A surface crowded with carboxylates, with nonpolar side chains lying among them, poses a double problem: a binder must cover the nonpolar groups without stripping water from charges that it cannot pair. The target, nucleoid-associated protein BN778_00822 from the Terrabacteria group, presents such a site on its helices and adjoining loops. The binder is a nanobody. All structures and outcomes described here are computed predictions, and none rests on a binding measurement.

Target sequence: MNIQNLMAQAQKMQKEISKKKEEIDNTTFEGVSEWIKVEMNGKKEIEKVKVIFDGIIEEDDKEMLEDMIKIAVNDAVKKIDKEVENKMGAYGSSFNGLF

Starting nanobody: EVQLVESGGGLVQPGGSLRLSCAASGFTDLNYVLGWFRQAPGQEREFVAWISIKKGYTWYSDSAKGRFTISRDNAKNTVYLQMNSLKPEDTGVYFCAKGRRFASNAARVDSWGQGTQVTVSS

The two are predicted to dock like this:
Amino acid sequence: MNIQNLMAQAQKMQKEISKKKEEIDNTTFEGVSEWIKVEMNGKKEIEKVKVIFDGIIEEDDKEMLEDMIKIAVNDAVKKIDKEVENKMGAYGSSFNGLF
Amino acid sequence: EVQLVESGGGLVQPGGSLRLSCAASGFTDLNYVLGWFRQAPGQEREFVAWISIKKGYTWYSDSAKGRFTISRDNAKNTVYLQMNSLKPEDTGVYFCAKGRRFASNAARVDSWGQGTQVTVSS
């Protein structure tokens, strides 16, 4: 195998990695807390926020609402990071297995 | 002064159950959260569960969700952690924690208890 064939294989692998990242970026992930449901794409942009609390949110609930928002957002981020590891970790394993 | 006293730790076999208690005192209102963190040897304190005292809202770590239940008894100023389906990886010192808000970062905890040992082993 000559040097140009090795460079072509490297370019193919880079294109596959970029395609998988694009697929994740365009996937919607859902983060949930008891009060809040967040839809977030793989770029970690929030697309939708819904209050799903089945009760009355009062003035003294304000700080807990803030916490429930943080929990839902961080849950979505965690799911994105896990999906990146699941789909992109194979490339890391391929590198380790190759080298 | 805020004081948190844990009890209920011990040795239990895998799959077993244990109930931790945290007696709390020194508070002037109900606008706080109580919860549990745990620490295995050589590891940082890991969030387990929170409960808000006034309204009883709960939040669990992923490792606790579905197996552990936090509850409160405001008449006794006590919170409980019911731990079911225990695994060896649940082994550690369990600390009662007080905060103003739900937080998974140990650095945001206002007050700690002294801890109670939980060991899950054959």

Residues are numbered sequentially along each chain, without an antibody numbering scheme. Each candidate is made from, and compared with, the best design so far, called the parent sequence. Mutations are always in the binder.

The first candidate changes Phe102 to Met in CDR3, where the phenylalanine rests against target Met64, Asp67 and Ile71 and makes a backbone hydrogen bond to Asp67. The mutation is predicted to be beneficial and enters the parent sequence. Methionine keeps these contacts and adds a backbone hydrogen bond to target Lys70. The pose shifts, giving binder Thr58 a backbone hydrogen bond to target Glu34, although binder Asp62 approaches the like-charged target Asp75. A flexible side chain may let the loops settle more favorably.

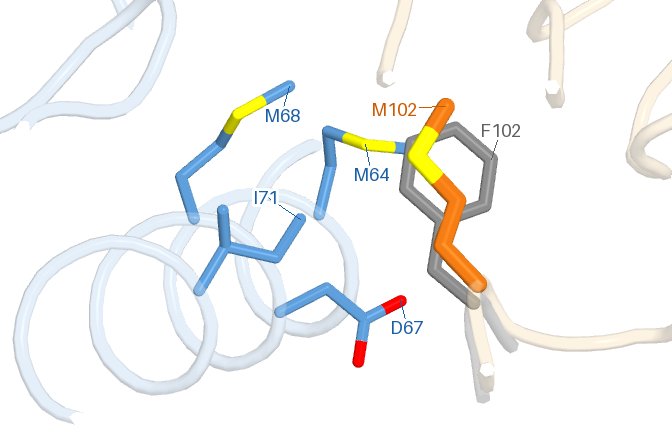
Phe102 to Met beside target Met64, Asp67, Met68 and Ile71, with the old side chain gray, the new one orange and target residues blue. Here and below, any dashes link polar atoms that lie close in one sampled model; the description keeps to bonds found in a majority of the models.

Met102 to His replaces the methionine now lying on target Met64, Asp67 and Ile71. This candidate is predicted to be strongly deleterious, and no reliable binding geometry emerges. The polar, rigid imidazole probably suits the nonpolar part of this patch poorly.

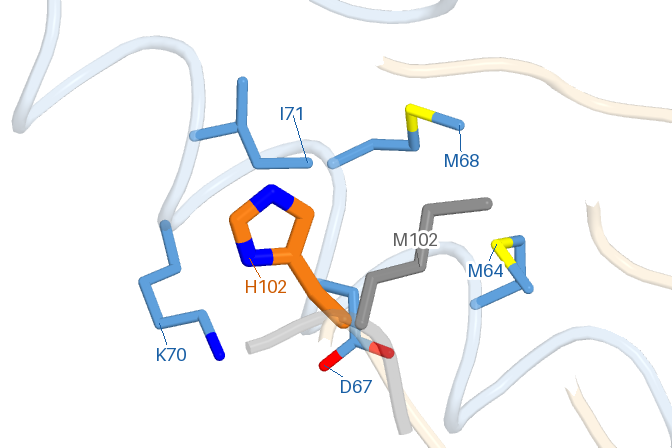
Met102 to His, overlaid on the parent pose, with target Met64, Asp67, Lys70 and Ile71.

In CDR2, Tyr57 to Arg alters a residue that contacts target Glu34, Trp35, Phe53 and Met68. The predicted effect is strongly deleterious, with the binder's placement left uncertain. Although the target site is acidic overall, this corner is largely aromatic and nonpolar, so a positive charge may be poor compensation for the ring.

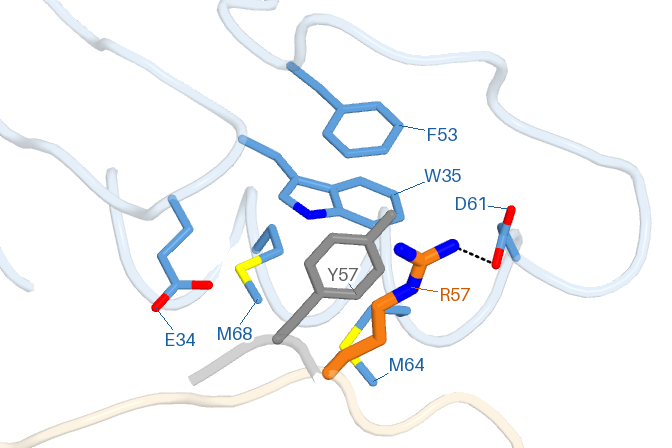
Tyr57 to Arg among target Glu34, Trp35, Phe53 and Met68.

Lys55 to Tyr acts on a CDR2 lysine that forms salt bridges with target Glu58 and Asp61 and lies against the latter. It is predicted to be strongly deleterious and yields no dependable model of the complex. A neutral phenol cannot form these ion pairs, which is the likely cost.

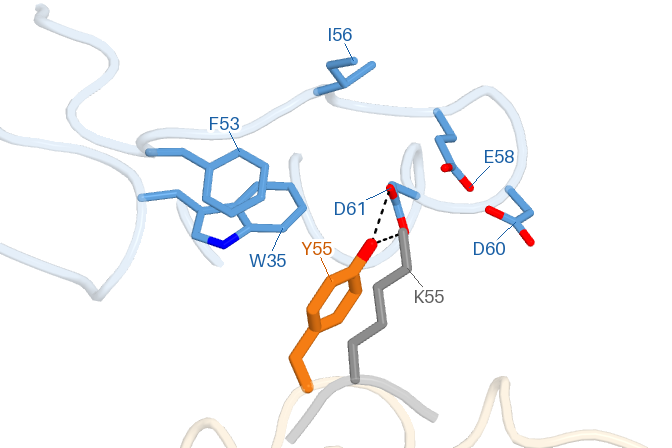
Lys55 to Tyr near target Glu58, Asp60 and Asp61.

The next mutation, Ser52 to Phe, enlarges a CDR2 residue that only grazes target Met64. The prediction is strongly deleterious, and the bound orientation is unresolved. Light contact need not imply spare room, and the ring may crowd either the target or its own loop.

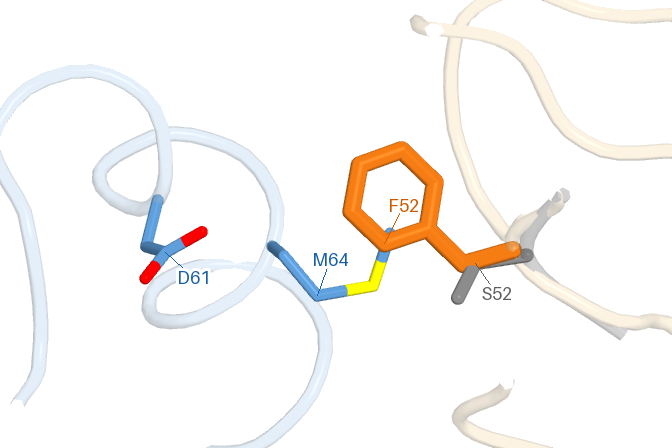
Ser52 to Phe with target Asp61 and Met64.

Tyr57 to Asp places a short, acidic side chain where the ring meets target Glu34, Trp35, Phe53 and Met68. This is predicted to be strongly deleterious, with no trustworthy pose. Aspartate presumably gives up the aromatic packing and may also be repelled by target Glu34.

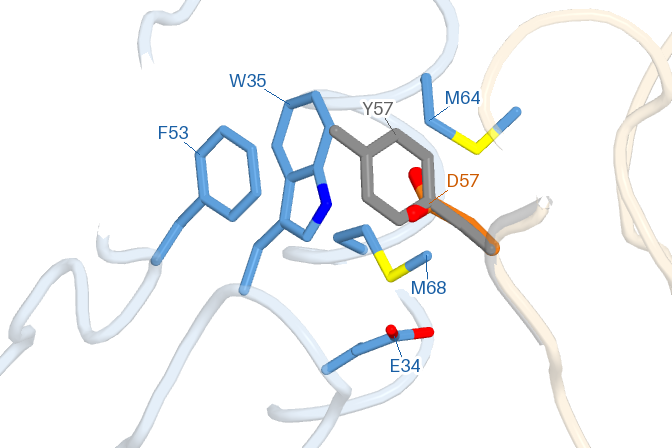
Tyr57 to Asp, overlaid on the parent pose, with target Glu34, Trp35, Phe53 and Met68.

At the neighboring CDR2 position, Thr58 to Phe changes a residue that meets target Glu34 through a backbone hydrogen bond. The candidate is predicted to be strongly beneficial and becomes the parent sequence. The hydrogen bond survives and the new ring lies against Glu34, while binder Tyr57 loses contact with target Met68. The gain plausibly comes from covering the methylene groups of the glutamate, since even a charged residue offers some nonpolar surface.

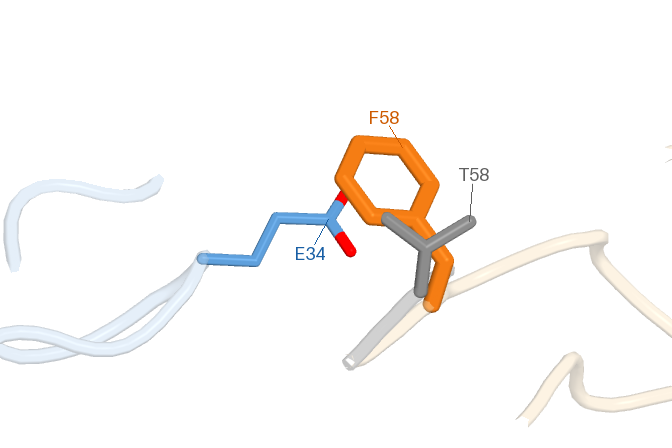
Thr58 to Phe beside target Glu34.

Trp59 to Tyr substitutes a smaller aromatic group for the CDR2 indole that sits on target Ile71. A strongly deleterious effect is predicted. Tyrosine still touches Ile71, so the contacts alone do not explain the result; the broader indole may shield the isoleucine better or support the loop.

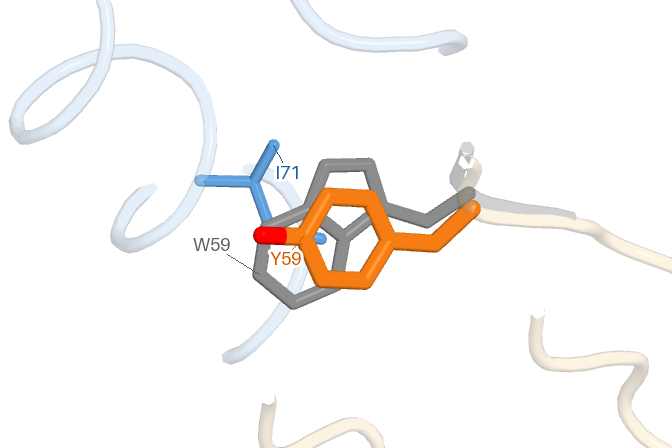
Trp59 to Tyr beside target Ile71.

One candidate combines Tyr57 to Leu, Phe58 to Asn and Arg101 to Tyr. In the parent sequence, Tyr57 touches target Glu34, Trp35, Phe53 and Met64, and Phe58 engages Glu34. Arg101, in CDR3, forms salt bridges with target Glu66 and Asp67 and a hydrogen bond to the backbone of target Glu63. Together the mutations are predicted to be strongly deleterious, and the binder cannot be placed with confidence. Lost ring packing and lost charge pairing could both contribute.

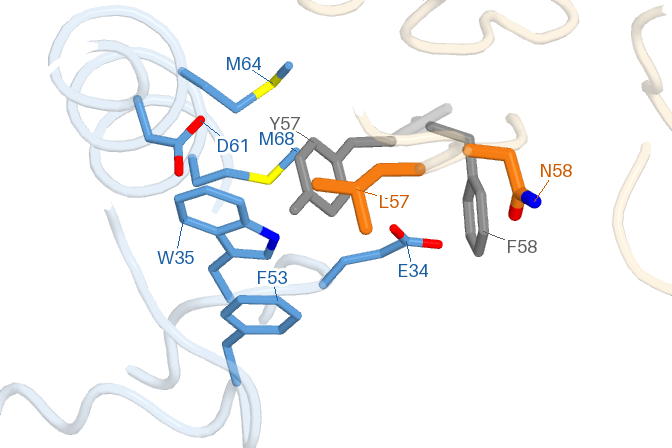
Tyr57 to Leu and Phe58 to Asn with target Glu34, Trp35, Phe53 and Met64.

Ser52 to Phe, Lys55 to Asn and Trp59 to Ile all fall in CDR2. The serine brushes target Met64, the lysine now pairs with target Glu58, Asp60 and Asp61, and the tryptophan covers target Ile71. The set is predicted to be strongly deleterious and gives no credible complex. Phe52 is unfavorable on its own and might suffice, so little can be inferred about its companions.

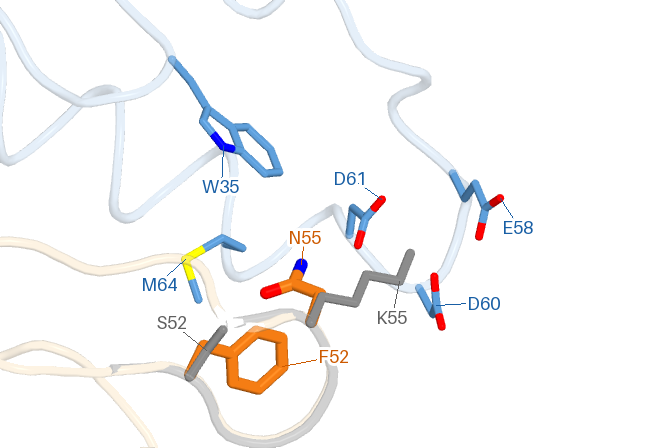
Lys55 to Asn and Ser52 to Phe, overlaid on the parent pose, with target Glu58, Asp60, Asp61 and Met64.

Val33 to Leu is tried with Arg100 to Asp and Met102 to Thr. The CDR1 valine has no persistent target contact, the CDR3 arginine pairs with target Glu63, and the methionine lies across target Met64, Asp67 and Ile71. The outcome is predicted to be strongly deleterious, without a well-defined pose. Charge reversal next to Glu63 is a plausible cause, as is the shorter reach of threonine, but the effects cannot be separated.

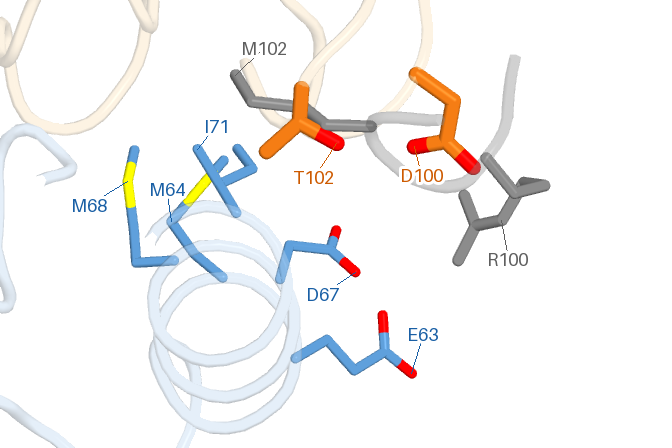
Met102 to Thr and Arg100 to Asp with target Glu63, Met64, Asp67 and Ile71.

Tyr57 to Phe, Phe58 to Thr and Trp59 to Tyr alter the aromatic stretch of CDR2, which spans target Glu34, Trp35, Phe53, Met64 and Ile71. This combination is predicted to be strongly deleterious. The binder adopts a different pose, with Phe57 on target Val32, Ser33 and Glu34 and Thr58 lacking a stable partner. Binder Tyr59 contacts target Met64, Asp67, Met68 and Ile71 and hydrogen bonds to Asp67. These new contacts apparently do not make up for the original arrangement.

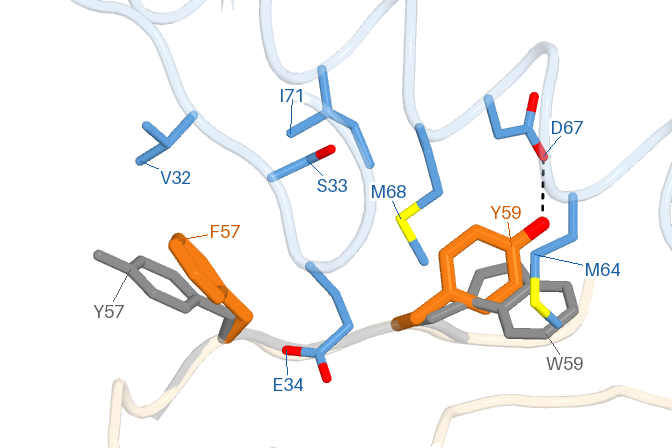
Tyr57 to Phe and Trp59 to Tyr, with the parent overlaid on the candidate's pose, near target Val32, Glu34, Asp67 and Ile71.

Within CDR3, Met102 to Phe accompanies Ala103 to Asp and Ser104 to Asp. The methionine contacts target Met64, Asp67 and Ile71, with backbone hydrogen bonds to Asp67 and Lys70; the alanine scarcely reaches target Lys70, and the serine has no regular partner. Predicted to be beneficial, all three mutations are carried forward. Phe102 adds contact with target Met68 but loses the hydrogen bond to Lys70, which now forms a salt bridge with binder Asp103. Binder Asp104 makes no lasting contact, and binder Arg101 gains a salt bridge to target Glu63. Because methionine outperforms phenylalanine in the earlier background, the new ion pairs are an attractive explanation, though no candidate isolates them.

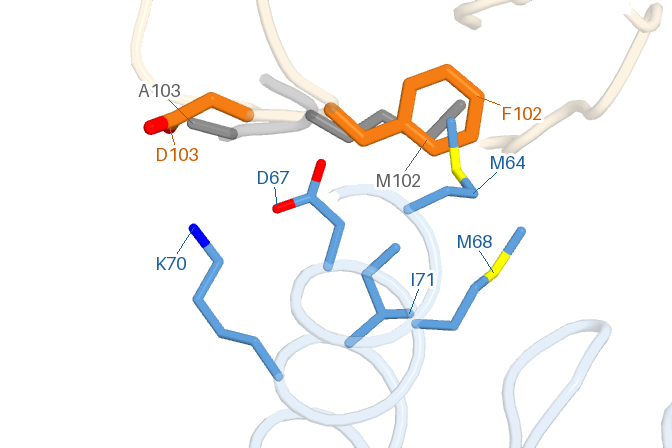
Met102 to Phe and Ala103 to Asp with target Met64, Asp67, Met68, Lys70 and Ile71.

Lys54 to Asn, Lys55 to His and Tyr57 to Asn return to CDR2. Lys54 pairs with target Asp60, Lys55 with target Glu58, Asp60 and Asp61, and Tyr57 rests on target Trp35, Phe53 and Met64. The candidate is predicted to be strongly deleterious. Asn54 has no steady partner, His55 only skims Asp61, and binder Arg101 loses its salt bridge to target Glu63. Asn57 hydrogen bonds to target Glu34 and touches Trp35, Met64 and Met68, which seems insufficient to offset the missing ion pairs and ring.

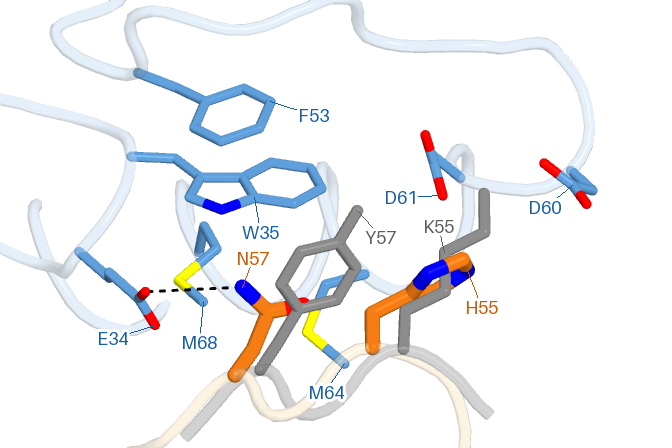
Tyr57 to Asn and Lys55 to His with target Glu34, Trp35, Asp60 and Asp61.

Another candidate carries Phe58 to Tyr, Phe102 to Arg and Asp103 to Glu. Beforehand, Phe58 lies on target Glu34, Phe102 covers target Met64, Asp67, Met68 and Ile71, and Asp103 pairs with target Lys70. The predicted result is strongly deleterious, and the binding mode is uncertain. Arginine in a mostly nonpolar patch is the most obvious suspect, although the two conservative mutations cannot be cleared.

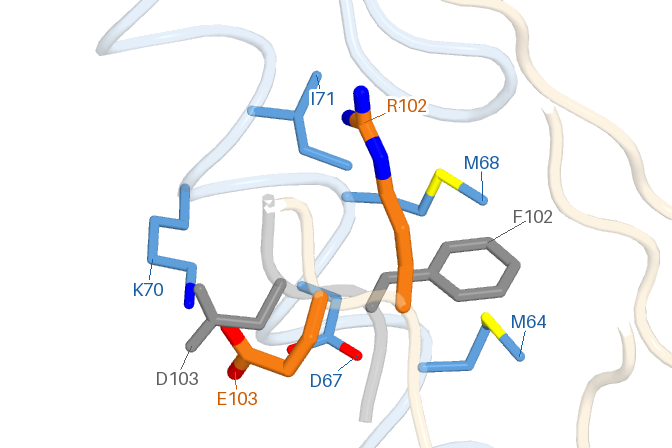
Phe102 to Arg and Asp103 to Glu with target Met64, Asp67, Met68, Lys70 and Ile71.

Trp59 to Tyr is examined alone in the current parent sequence, where the indole still contacts target Ile71. It is predicted to be deleterious, though less severely than before. The contact with Ile71 again persists, leaving the cause unclear, but the preference for tryptophan holds in both backgrounds.

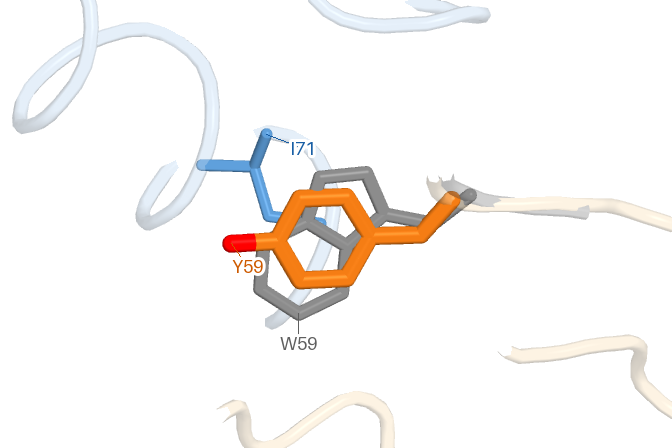
Trp59 to Tyr next to target Ile71.

Tyr57 to Met exchanges the ring on target Trp35, Phe53 and Met64 for a flexible nonpolar chain. The mutation is predicted to be strongly deleterious. Methionine reaches target Glu34, Trp35, Phe53 and Met68, while binder Lys55 loses its salt bridge to target Asp60. Hydrophobicity alone thus appears inadequate; the flat tyrosine ring may fit the target aromatics better and help position the nearby lysine.

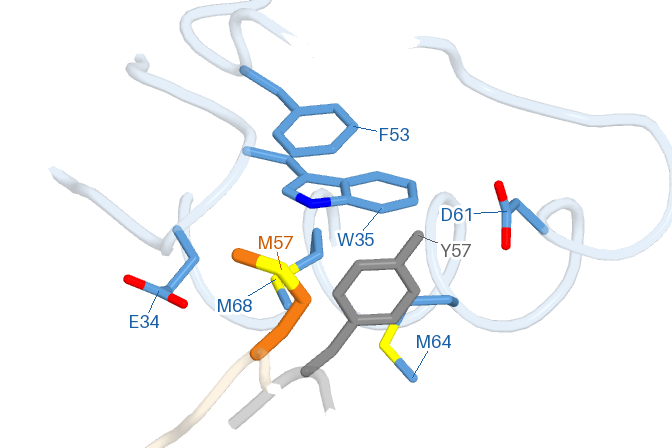
Tyr57 to Met among target Glu34, Trp35, Phe53, Met64 and Met68.

Ser52 to Pro is combined with Arg100 to Gln and Arg101 to Ile. The serine lightly touches target Met64, Arg100 pairs with target Glu63, and Arg101 with target Glu63, Glu66 and Asp67. These mutations are predicted to be strongly deleterious, and no convincing pose is obtained. Removing both positive charges probably leaves the acidic helical surface without partners, and proline may also distort CDR2.

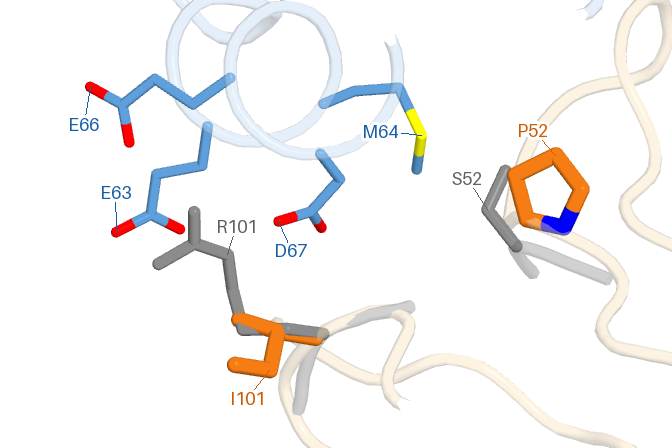
Arg101 to Ile and Ser52 to Pro, overlaid on the parent pose, with target Glu63, Met64, Glu66 and Asp67.

Tyr57 to Ile, Trp59 to Met and Phe102 to Lys replace rings that together cover target Trp35, Phe53, Met64, Asp67, Met68 and Ile71. The effect is predicted to be strongly deleterious, with the complex poorly defined. Loss of aromatic surface and a charge at binder position 102 are both reasonable causes, consistent with the single mutations at these sites.

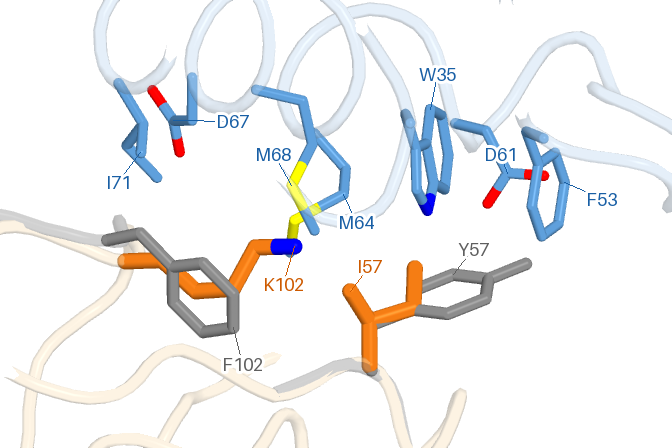
Tyr57 to Ile and Phe102 to Lys, overlaid on the parent pose, with target Trp35, Phe53, Met64 and Ile71.

The best design overall is the candidate that introduces Met102 to Phe, Ala103 to Asp and Ser104 to Asp. Since position 102 reverts, it differs from the start by Thr58 to Phe and the two aspartates. Together these differences are predicted to be strongly beneficial, and the interface is modelled with confidence.

Best design: EVQLVESGGGLVQPGGSLRLSCAASGFTDLNYVLGWFRQAPGQEREFVAWISIKKGYFWYSDSAKGRFTISRDNAKNTVYLQMNSLKPEDTGVYFCAKGRRFDDNAARVDSWGQGTQVTVSS

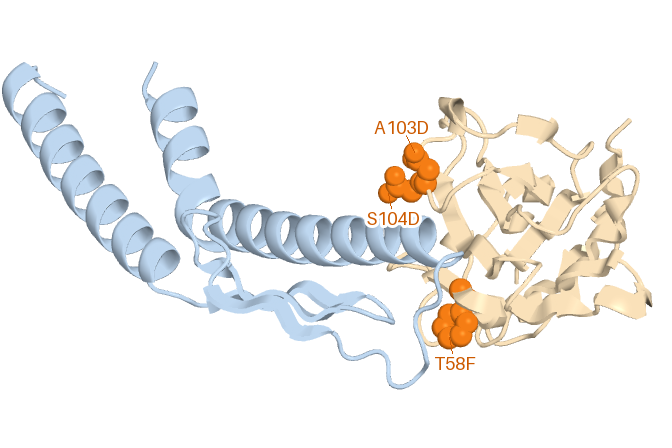
The whole final complex, with the target pale blue, the binder pale orange and side chains that differ from the start as orange spheres.

The predictions favor a binder that covers this target's nonpolar residues with large side chains and pairs the charges around them. In CDR2, that means Tyr57 against target Trp35, Phe53 and Met64, Phe58 against target Glu34, and Trp59 against target Ile71. Binder position 102 suits methionine or phenylalanine, either of which spans target Met64, Asp67 and Ile71.

Around this core, the favored designs direct binder Lys54 and Lys55 toward target Glu58, Asp60 and Asp61, and binder Arg100 and Arg101 toward target Glu63, Glu66 and Asp67. Acidic binder residues meet the target's lysines, with Asp103 at Lys70 and framework Asp62 at Lys78. Among these charged positions, only Lys55 is tested by a single mutation.

The predictions disfavor a bulky ring at binder position 52, charged or nonaromatic residues at 57, a smaller ring at 59, polar or charged residues at 102, and loss of the basic side chains facing the acidic clusters. Charge is best matched locally, because even on this acidic target a positive residue is predicted to be a poor substitute for a well-placed ring.